# A nanobody's interface with an Algoriphagus VOC protein

The target was a VOC domain-containing protein from Algoriphagus.

Target sequence: MIDIERLDHVLITIPPNTREEVKRFYTETLLLKEIPGTHPNGAIWIQIGEIELHIREEDDHQSASARHSAWVVKDLEAAKAFLQKENIEISFSSLIEGRDRCFFRDPWGNRFELIEYGK

Starting nanobody, numbered sequentially rather than by an antibody scheme: QVQLQESGGGLVQAGGSLRLSCVASGRPVSTLYMVWFRQAPGKERKFVAAITGTMTAYAESVKGRFTISRDNAKNTVHLQMNSLKPEDTAVYYCHSFTVESSDAYWGKGTQVTVSS

Backbone model:
């Protein structure tokens, strides 16, 4: 039996030789906090609430995939307005009772869902 | 469906300039993530530059030399390549996708050759 406690982190990929531009996007455009230090395989680590987002260069990086993680936000309308102000396209999801959501991608194609519960 | 057609490749001497164009059909480029990749012989395809909305991103090897831009009226994305080096020699591909995961497209490529 695999007795799982929690999700510790997720990993996404980026094209080779884009590491510094990617770091700038996540820390300066999305205003997320980098976890400092030298990480395995030269990865960039970003704090996402209680878990980590690991970002690693990969030769076969796929820019168009359905794969995504979902991030719970306190105020989805504020998050949408922020993304639109940064000229990041969002797609509107179908309604799911009890939650609002939307999707966006980083410039390298990684997909994310933003969710607000309790609406 | 989106179709992508690159043009503007050719032979140029080191230090020279070229301007690549990628004409999209089937969907407005303003709704697309548009990306340039390049592939040298025997090498893997490598990211060059991307544009979505007014956001741009560049590989470090081309930053300051290449500029990506979009012309919505002509449904076209351009890659202005300045201060070209022999290591910029490659087939340049236009690539496109949307926030929806199933919409991903590739052009057939345009050859850029930089001689010393």
């Amino acid at each position: 039996m695999i007795d799982i406690e929690r999700l510790d982190h997720v990993l996404i990929t980026i094209p080779p030789n884009t590491r510094e531009e990617v770091k700038r996007f996540y820390t300066e455009t999305l205003l997320l906090k980098e976890i400092p230090g030298t990480h395995p395989n030269g990865a960039i680590w970003i704090q996402i609430g209680e878990i980590e987002l690991h970002i690693r260069e990969e030769d076969d990086h796929q820019s168009a995939s359905a794969r995504h993680s979902a991030w719970v936000v306190k105020d989805l309308e504020a998050a949408k307005a922020f993304l639109q102000k940064e000229n990041i396209e969002i797609s509107f999801s179908s309604l799911i009772e009890g939650r609002d959501r939307c999707f966006f991608r980083d410039p390298w194609g990684n997909r994310f869902e933003l969710i607000e519960y309790g609406k | 469906q989106v179709q992508l057609q690159e043009s503007g490749g050719g032979l140029v001497q080191a230090g020279g300039s070229l301007r690549l164009s990628c004409v999209a059909s089937g969907r407005p480029v303003s709704t697309l993530y548009m990306v340039w990749f390049r592939q040298a012989p025997g090498k893997e395809r490598k990211f060059v530059a991307a544009i979505t909305g007014t956001m741009t991103a560049y590989a470090e090897s081309v930053k300051g030399r290449f500029t990506i831009s979009r012309d919505n009226a002509k449904n076209t994305v351009h890659l202005q390549m300045n201060s070209l080096k022999p290591e910029d020699t490659a087939v340049y591909y236009c690539h496109s996708f949307t926030v929806e995961s199933s919409d991903a497209y590739w052009g057939k490529g345009t050859q850029v050759t930089v001689s010393s």

Every structure and every effect on binding described here came from computation, not from an experiment.

## CDR1 and CDR3 around the target's Arg105

The first trial combined Y33H, T98S and E100D. The binder's Tyr33 lay against target Arg105 and hydrogen-bonded to its backbone, the Thr98 backbone bonded to the same arginine, and Glu100 grazed target Ser91. Under these mutations, predicted affinity held about steady, so the starting sequence remained the working design. The variant could not be placed reliably on the target, leaving its contacts unknown.

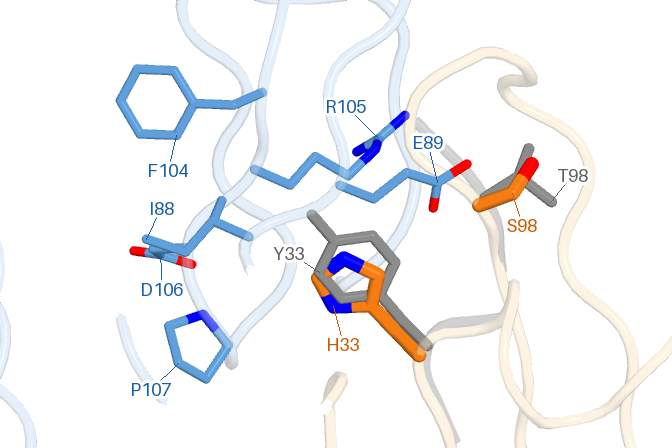
Y33H and T98S near target Glu89, Arg105 and Asp106, with old side chains in gray, new ones in orange and target residues in blue. Throughout, dashed lines are the polar contacts of just the one model drawn; the text counts only contacts that most of the models share.

Y33K changed only the CDR1 tyrosine that rested on target Arg105. This variant was dropped, as it was predicted to bind worse. No dependable model of the complex emerged, but lysine would replace a flat ring with a flexible, positively charged chain, plausibly a poor neighbour for an arginine.

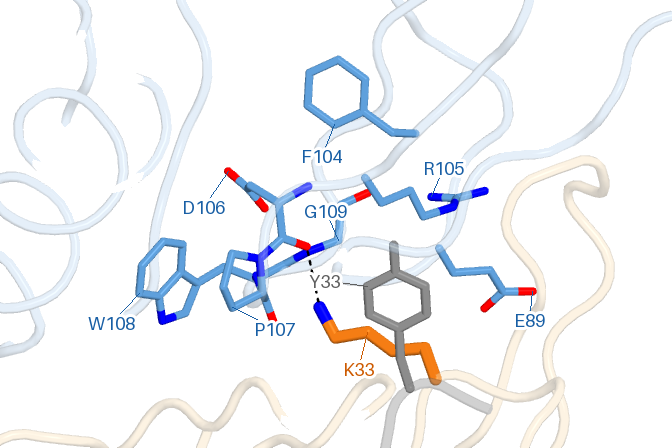
Y33K beside target Glu89, Arg105, Asp106 and Pro107.

S101R replaced a CDR3 serine that only brushed target Ala64 and Arg105. The modelled interface was plausibly as stable as before, and the mutation was not kept. Arg101 hydrogen-bonded to target Arg105 through its backbone, while binder Thr54 lost its packing against target Asn87. A backbone bond needs no particular side chain, so the arginine itself probably added little.

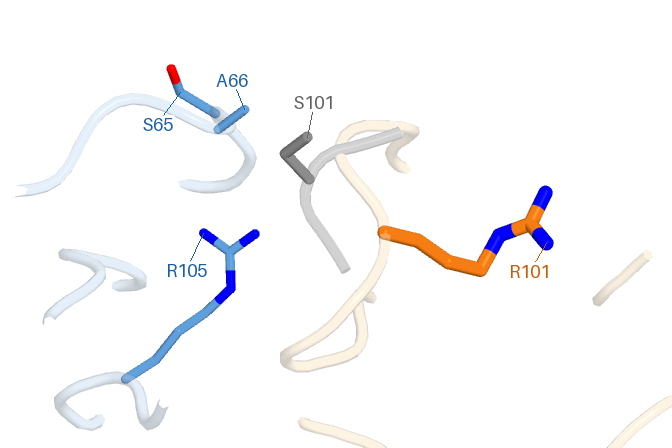
S101R with target Ser65, Ala66 and Arg105.

The next trial joined S101R to Y58D and F97L. Binder Tyr58 made a backbone hydrogen bond to target Glu21, and Phe97 nestled among target Ser63, Ala64, Arg105 and Gly109. I'd call this combination a loser for predicted binding. Its geometry was uncertain. Since S101R alone had been neutral, suspicion fell on the loss of the Phe97 ring or the new acid near target Glu21, but the trial could not separate them.

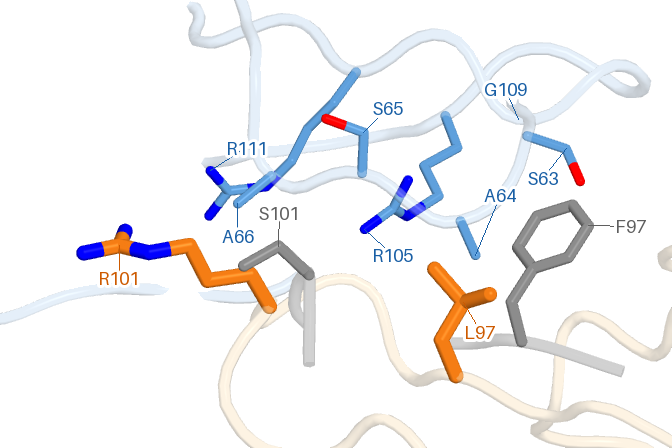
F97L and S101R among target Ser63, Ala64, Arg105 and Gly109.

## CDR2 and the neighbouring loops

G53I put a branched side chain on a CDR2 glycine that lay just within reach of target Asn87. The predicted outcome for engagement of the target was a loss. No trustworthy contacts were available. Glycine takes little room and permits unusual backbone angles, and either property may have mattered here.

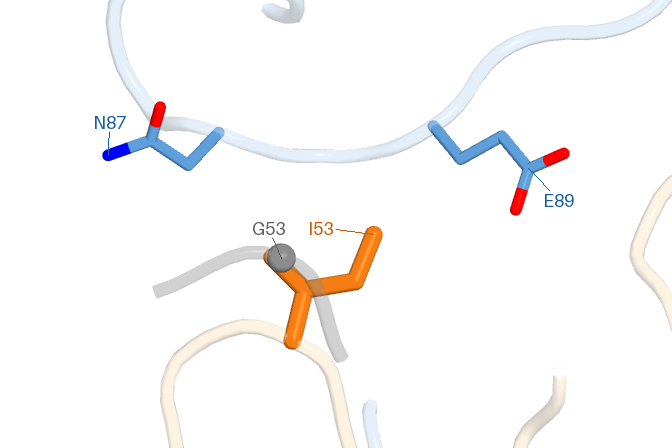
G53I near target Asn87 and Glu89.

G53L tried leucine, which branches farther from the backbone, at the same spot beside target Asn87. Under this mutation, computed affinity went down. The binder's placement was again unclear, but the similar result suggested a problem with replacing glycine rather than with isoleucine's particular shape.

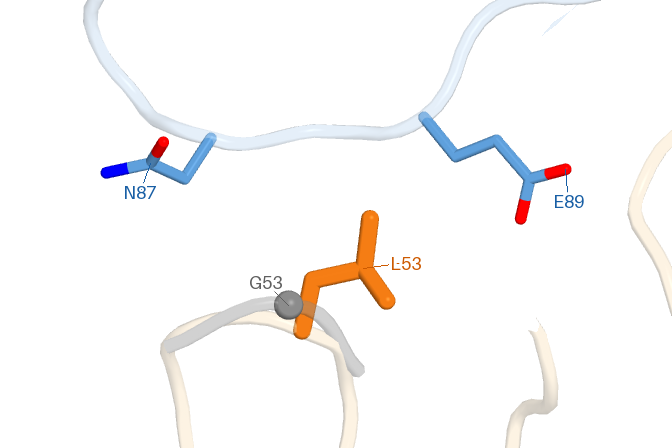
G53L near target Asn87 and Glu89.

L32Y, Y58K and F97N then altered all three loops. Binder Leu32 had no consistent partner, Tyr58 had its backbone bond to target Glu21, and Phe97 sat against the target patch around Ser63 and Arg105. The variant was expected to bind worse and was discarded. Without a reliable structure no single cause could be assigned, although this combination, like the previous one, removed the rings at binder positions 58 and 97.

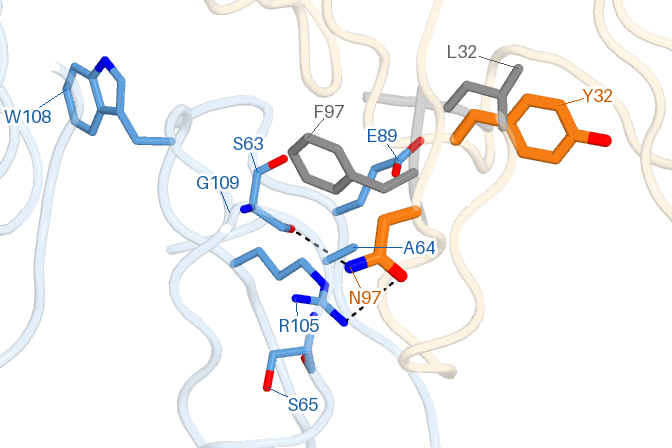
F97N and L32Y with target Ser63, Glu89, Arg105 and Trp108.

M55F changed a CDR2 methionine that lay on a hydrophobic patch of target Phe25, Ile88 and Pro107. The modelled interface afterwards was plausibly far more stable, and this variant became the working design. Phe55 kept target Phe25 and Pro107 as partners and exchanged Ile88 for Arg24 and Trp108. A broad, rigid ring probably filled this aromatic, proline-lined site better than a flexible chain.

Other contacts shifted too. Binder Tyr33 gained a hydrogen bond to the target's Glu89 backbone, and the Thr56 backbone gained one to target Arg24, while Val99 lost its backbone bond to target Arg105.

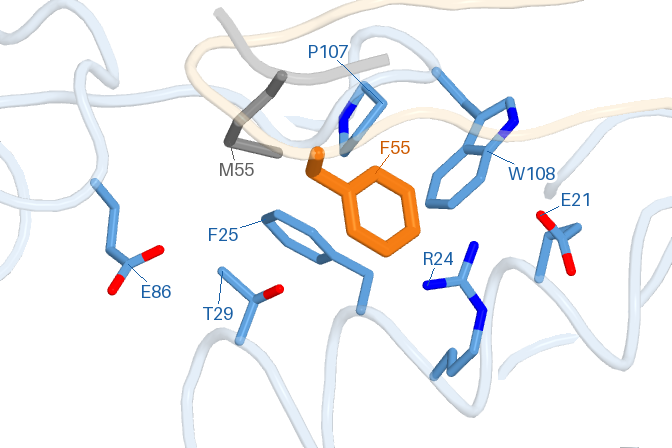
M55F among target Arg24, Phe25, Pro107 and Trp108.

T54N changed the adjacent threonine, which now only skimmed target Glu86 and Asn87. I'd call it a winner for predicted binding, and it joined M55F in the working design. Asn54 packed against both of those residues, hydrogen-bonded to target Asn87 and the Lys85 backbone, and made a backbone-to-backbone bond with target Glu86. A target helix ends here. Such ends expose carbonyl groups, which likely suited the asparagine amide.

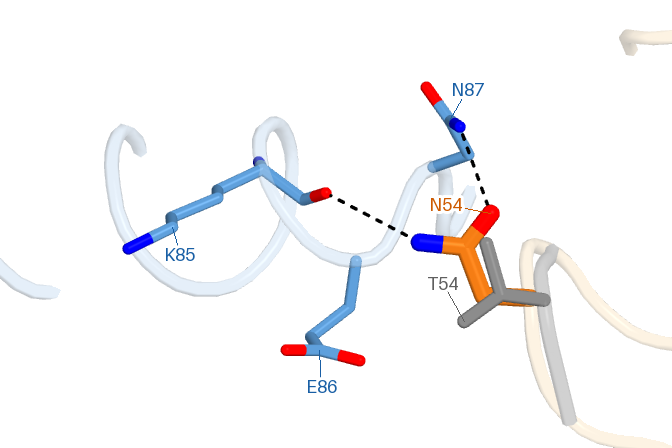
T54N beside target Lys85, Glu86 and Asn87.

## The CDR3 contacts and the CDR2 glycine

F97I swapped the CDR3 ring resting on target Ser63, Arg105 and Gly109 for a branched aliphatic side chain. The computed outcome for engagement was a large loss. Yet Ile97 touched all those residues and target Ala64 as well, and some contacts appeared elsewhere, although binder Lys63 stopped packing against target Glu21. The contacts did not explain so large a drop. Perhaps a flat ring fitted the same neighbours more closely.

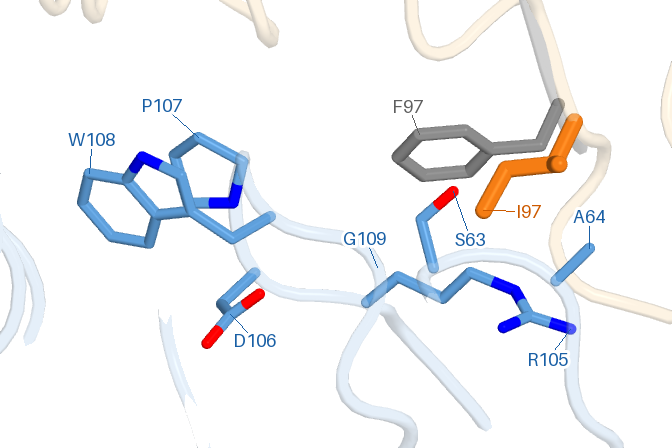
F97I among target Ser63, Ala64, Arg105 and Gly109.

G53P returned to the CDR2 glycine, now in faint contact with target Glu86, Asn87 and Ile88. Under this mutation, predicted affinity fell sharply, and no convincing bound arrangement was found. Proline restricts the backbone and lacks an amide hydrogen. Together with isoleucine and leucine, it suggested that this loop needed glycine's flexibility or small size.

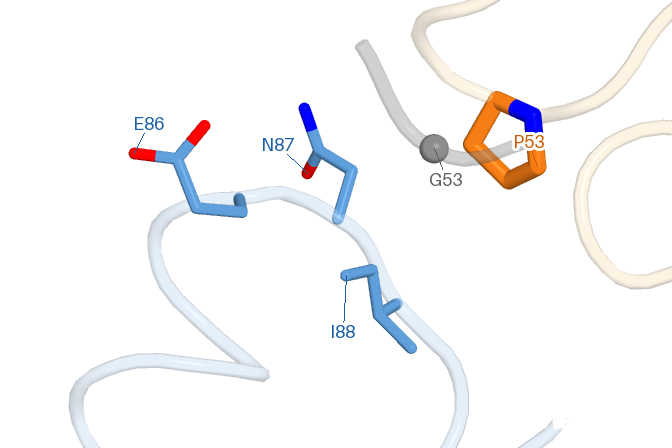
G53P beside target Glu86, Asn87 and Ile88.

V99H replaced a CDR3 valine that sat against target Glu89, Ser91, Phe103 and Phe104, its backbone bonded to target Arg111. The variant was dropped for weaker predicted binding. His99 kept that bond, added hydrogen bonds to target Glu89 and reached Ile90, but lost Phe104. The new polar contacts apparently did not make up for the fit of a compact hydrophobic group against both target phenylalanines.

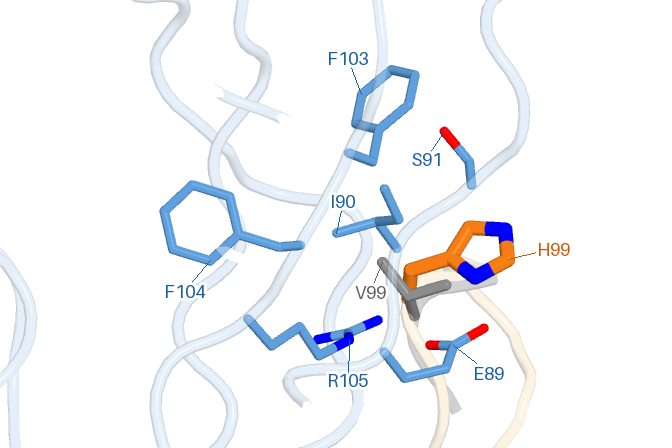
V99H with target Glu89, Ile90, Ser91, Phe103 and Phe104.

## Along the target's Arg105, Asp106 and Pro107

Y33H, T52I and D103E came together. Binder Tyr33 lay on target Arg105 and bonded to the backbones of target Glu89 and Arg105. Binder Thr52 touched target Ile88 and Pro107, and Asp103 grazed target Ala64. The modelled interface afterwards was plausibly far less stable, so the working design stood.

His33 stayed on target Arg105 but bonded to the Asp106 backbone instead. Ile52 kept target Pro107 and lost Ile88, while Glu103 remained peripheral. Poorer packing at binder position 52 was one possible cause, but that mutation was never tested alone.

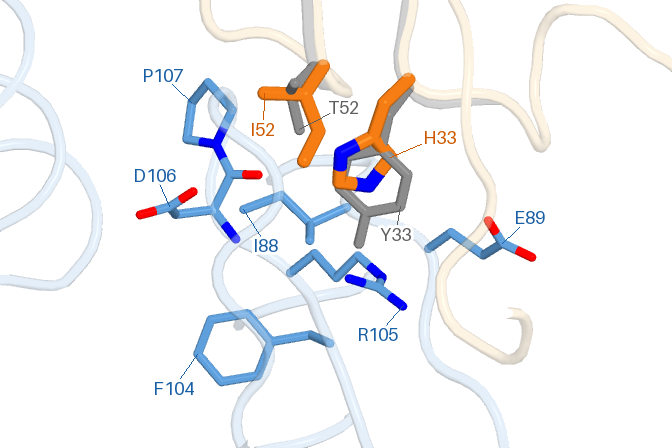
Y33H and T52I near target Ile88, Arg105, Asp106 and Pro107.

Y33H next appeared with T56L and T98Y. Binder Tyr33 began with the same contacts, Thr56 lightly touched target Glu21 and Arg24, and the Thr98 backbone bonded to target Arg105. I'd call this set a winner for predicted binding, and all three mutations entered the working design.

His33 again lay on target Arg105 and bonded to the Asp106 backbone. The Leu56 and Tyr98 backbones bonded to target Arg24 and Arg105, respectively. Binder Val99 regained its backbone bond to Arg105, and Phe97 reached target Trp108, which binder Phe47 and Ala57 no longer packed against. Because Leu56 and Tyr98 made contact through their backbones, the gain may have reflected better seating of the loops. No single mutation could take the credit, and Y33H had now appeared in neutral, unfavorable and favorable combinations.

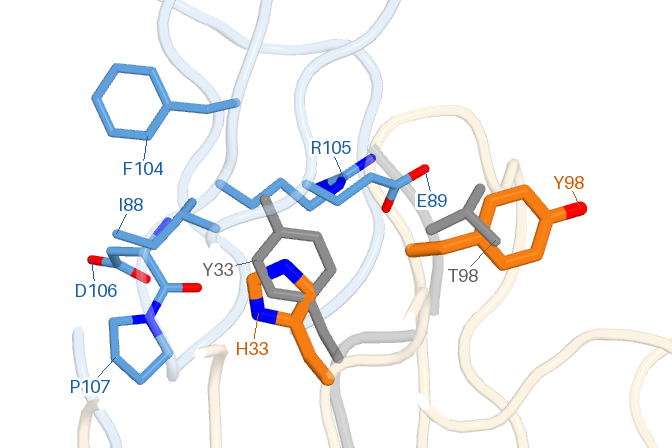
Y33H and T98Y near target Glu89, Phe104, Arg105 and Asp106.

## CDR3 between the target's Ser63 and Glu89

F97G removed the side chain that now contacted target Ser63, Arg105, Trp108 and Gly109. The predicted outcome for engagement was a large loss. The complex could not be modelled with confidence, but glycine probably left a gap and loosened CDR3.

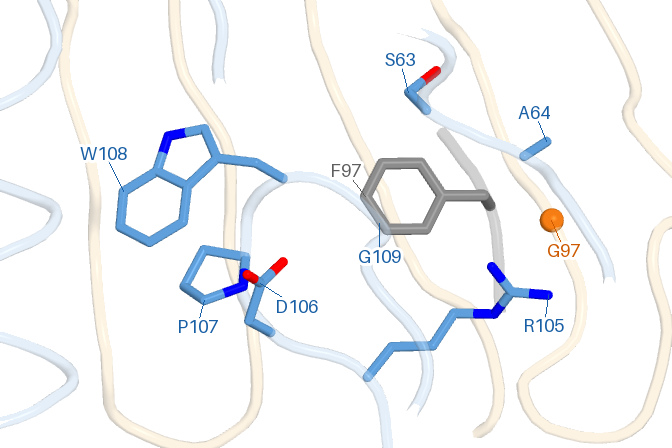
F97G among target Ser63, Arg105, Trp108 and Gly109.

F97Y added a hydroxyl to the same ring, among the same neighbours. Under this mutation, expected affinity went down, and phenylalanine stayed. Tyr97 hydrogen-bonded to the backbones of target Pro107 and Gly109 but no longer packed against Trp108. Those bonds may not have repaid the cost of taking the hydroxyl out of water. The loss was milder than with isoleucine or glycine, consistent with a preference for an aromatic ring.

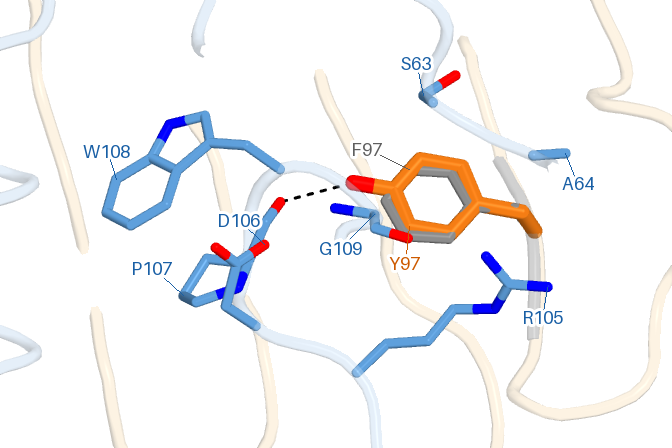
F97Y with target Ser63, Arg105, Pro107, Trp108 and Gly109.

Another trial combined Y58N, V99K and S102M. Binder Tyr58 and Ser102 only brushed target Glu21 and Ala64, respectively. Val99 packed against target Glu89, Ser91, Phe103 and Phe104, with backbone bonds to target Glu89, Arg105 and Arg111. The variant was predicted to bind far worse and was dropped.

Asn58 remained marginal, and Met102 reached target Ala66. Lys99 formed a salt bridge with target Glu89 but left both phenylalanines and kept only the backbone bond to Arg105. Meanwhile, the salt bridges from binder Arg27 to target Glu89 and from binder Glu100 to target Arg111 disappeared. Lysine may have disrupted more than it supplied, though its effect was not isolated.

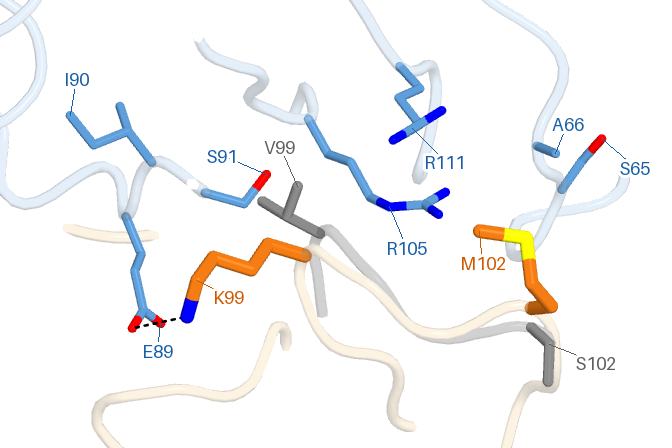
V99K and S102M with target Ala66, Glu89, Ser91 and Arg111.

## The interface as a whole

The best design carried Y33H, T54N, M55F, T56L and T98Y. It was predicted to bind far better than the starting nanobody, and its interface was modelled with confidence.

Final sequence: QVQLQESGGGLVQAGGSLRLSCVASGRPVSTLHMVWFRQAPGKERKFVAAITGNFLAYAESVKGRFTISRDNAKNTVHLQMNSLKPEDTAVYYCHSFYVESSDAYWGKGTQVTVSS

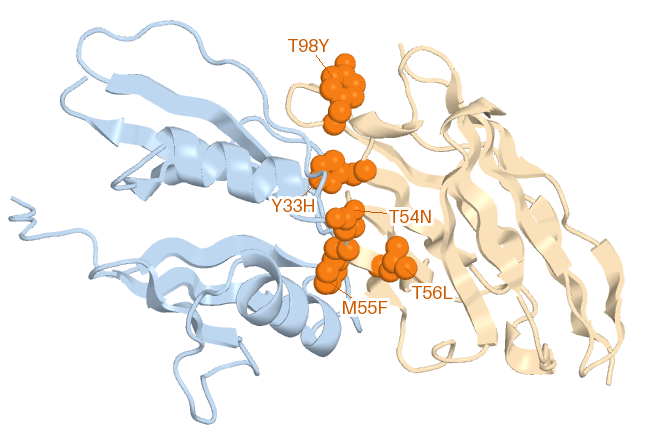
The whole final complex, with the target in pale blue, the binder in pale orange and the side chains that differ from the start as orange spheres.

In CDR2, the predictions favored phenylalanine at binder position 55, against target Arg24, Phe25, Pro107 and Trp108, and asparagine at 54, hydrogen-bonding to the target from Lys85 to Asn87. Each was supported by a single mutation. They also favored keeping glycine at 53 over isoleucine, leucine or proline.

In CDR3, they favored a plain phenyl ring at 97 and a compact hydrophobic valine at 99, with the backbones of binder residues 98, 99 and 101 bonded to target Arg105. Binder His33, Leu56 and Tyr98 were supported only as a set. Salt bridges from binder Arg27, Lys63 and Glu100 to target Glu89, Glu21 and Arg111, respectively, accompanied this core, though none was tested alone.

The predictions argued against lysine in place of a ring at binder position 33, against removing or hydroxylating the ring at 97, and against larger polar side chains at 99. Overall, they favored close nonpolar packing at 55, 97 and 99, with added hydrogen bonds where they left that packing intact.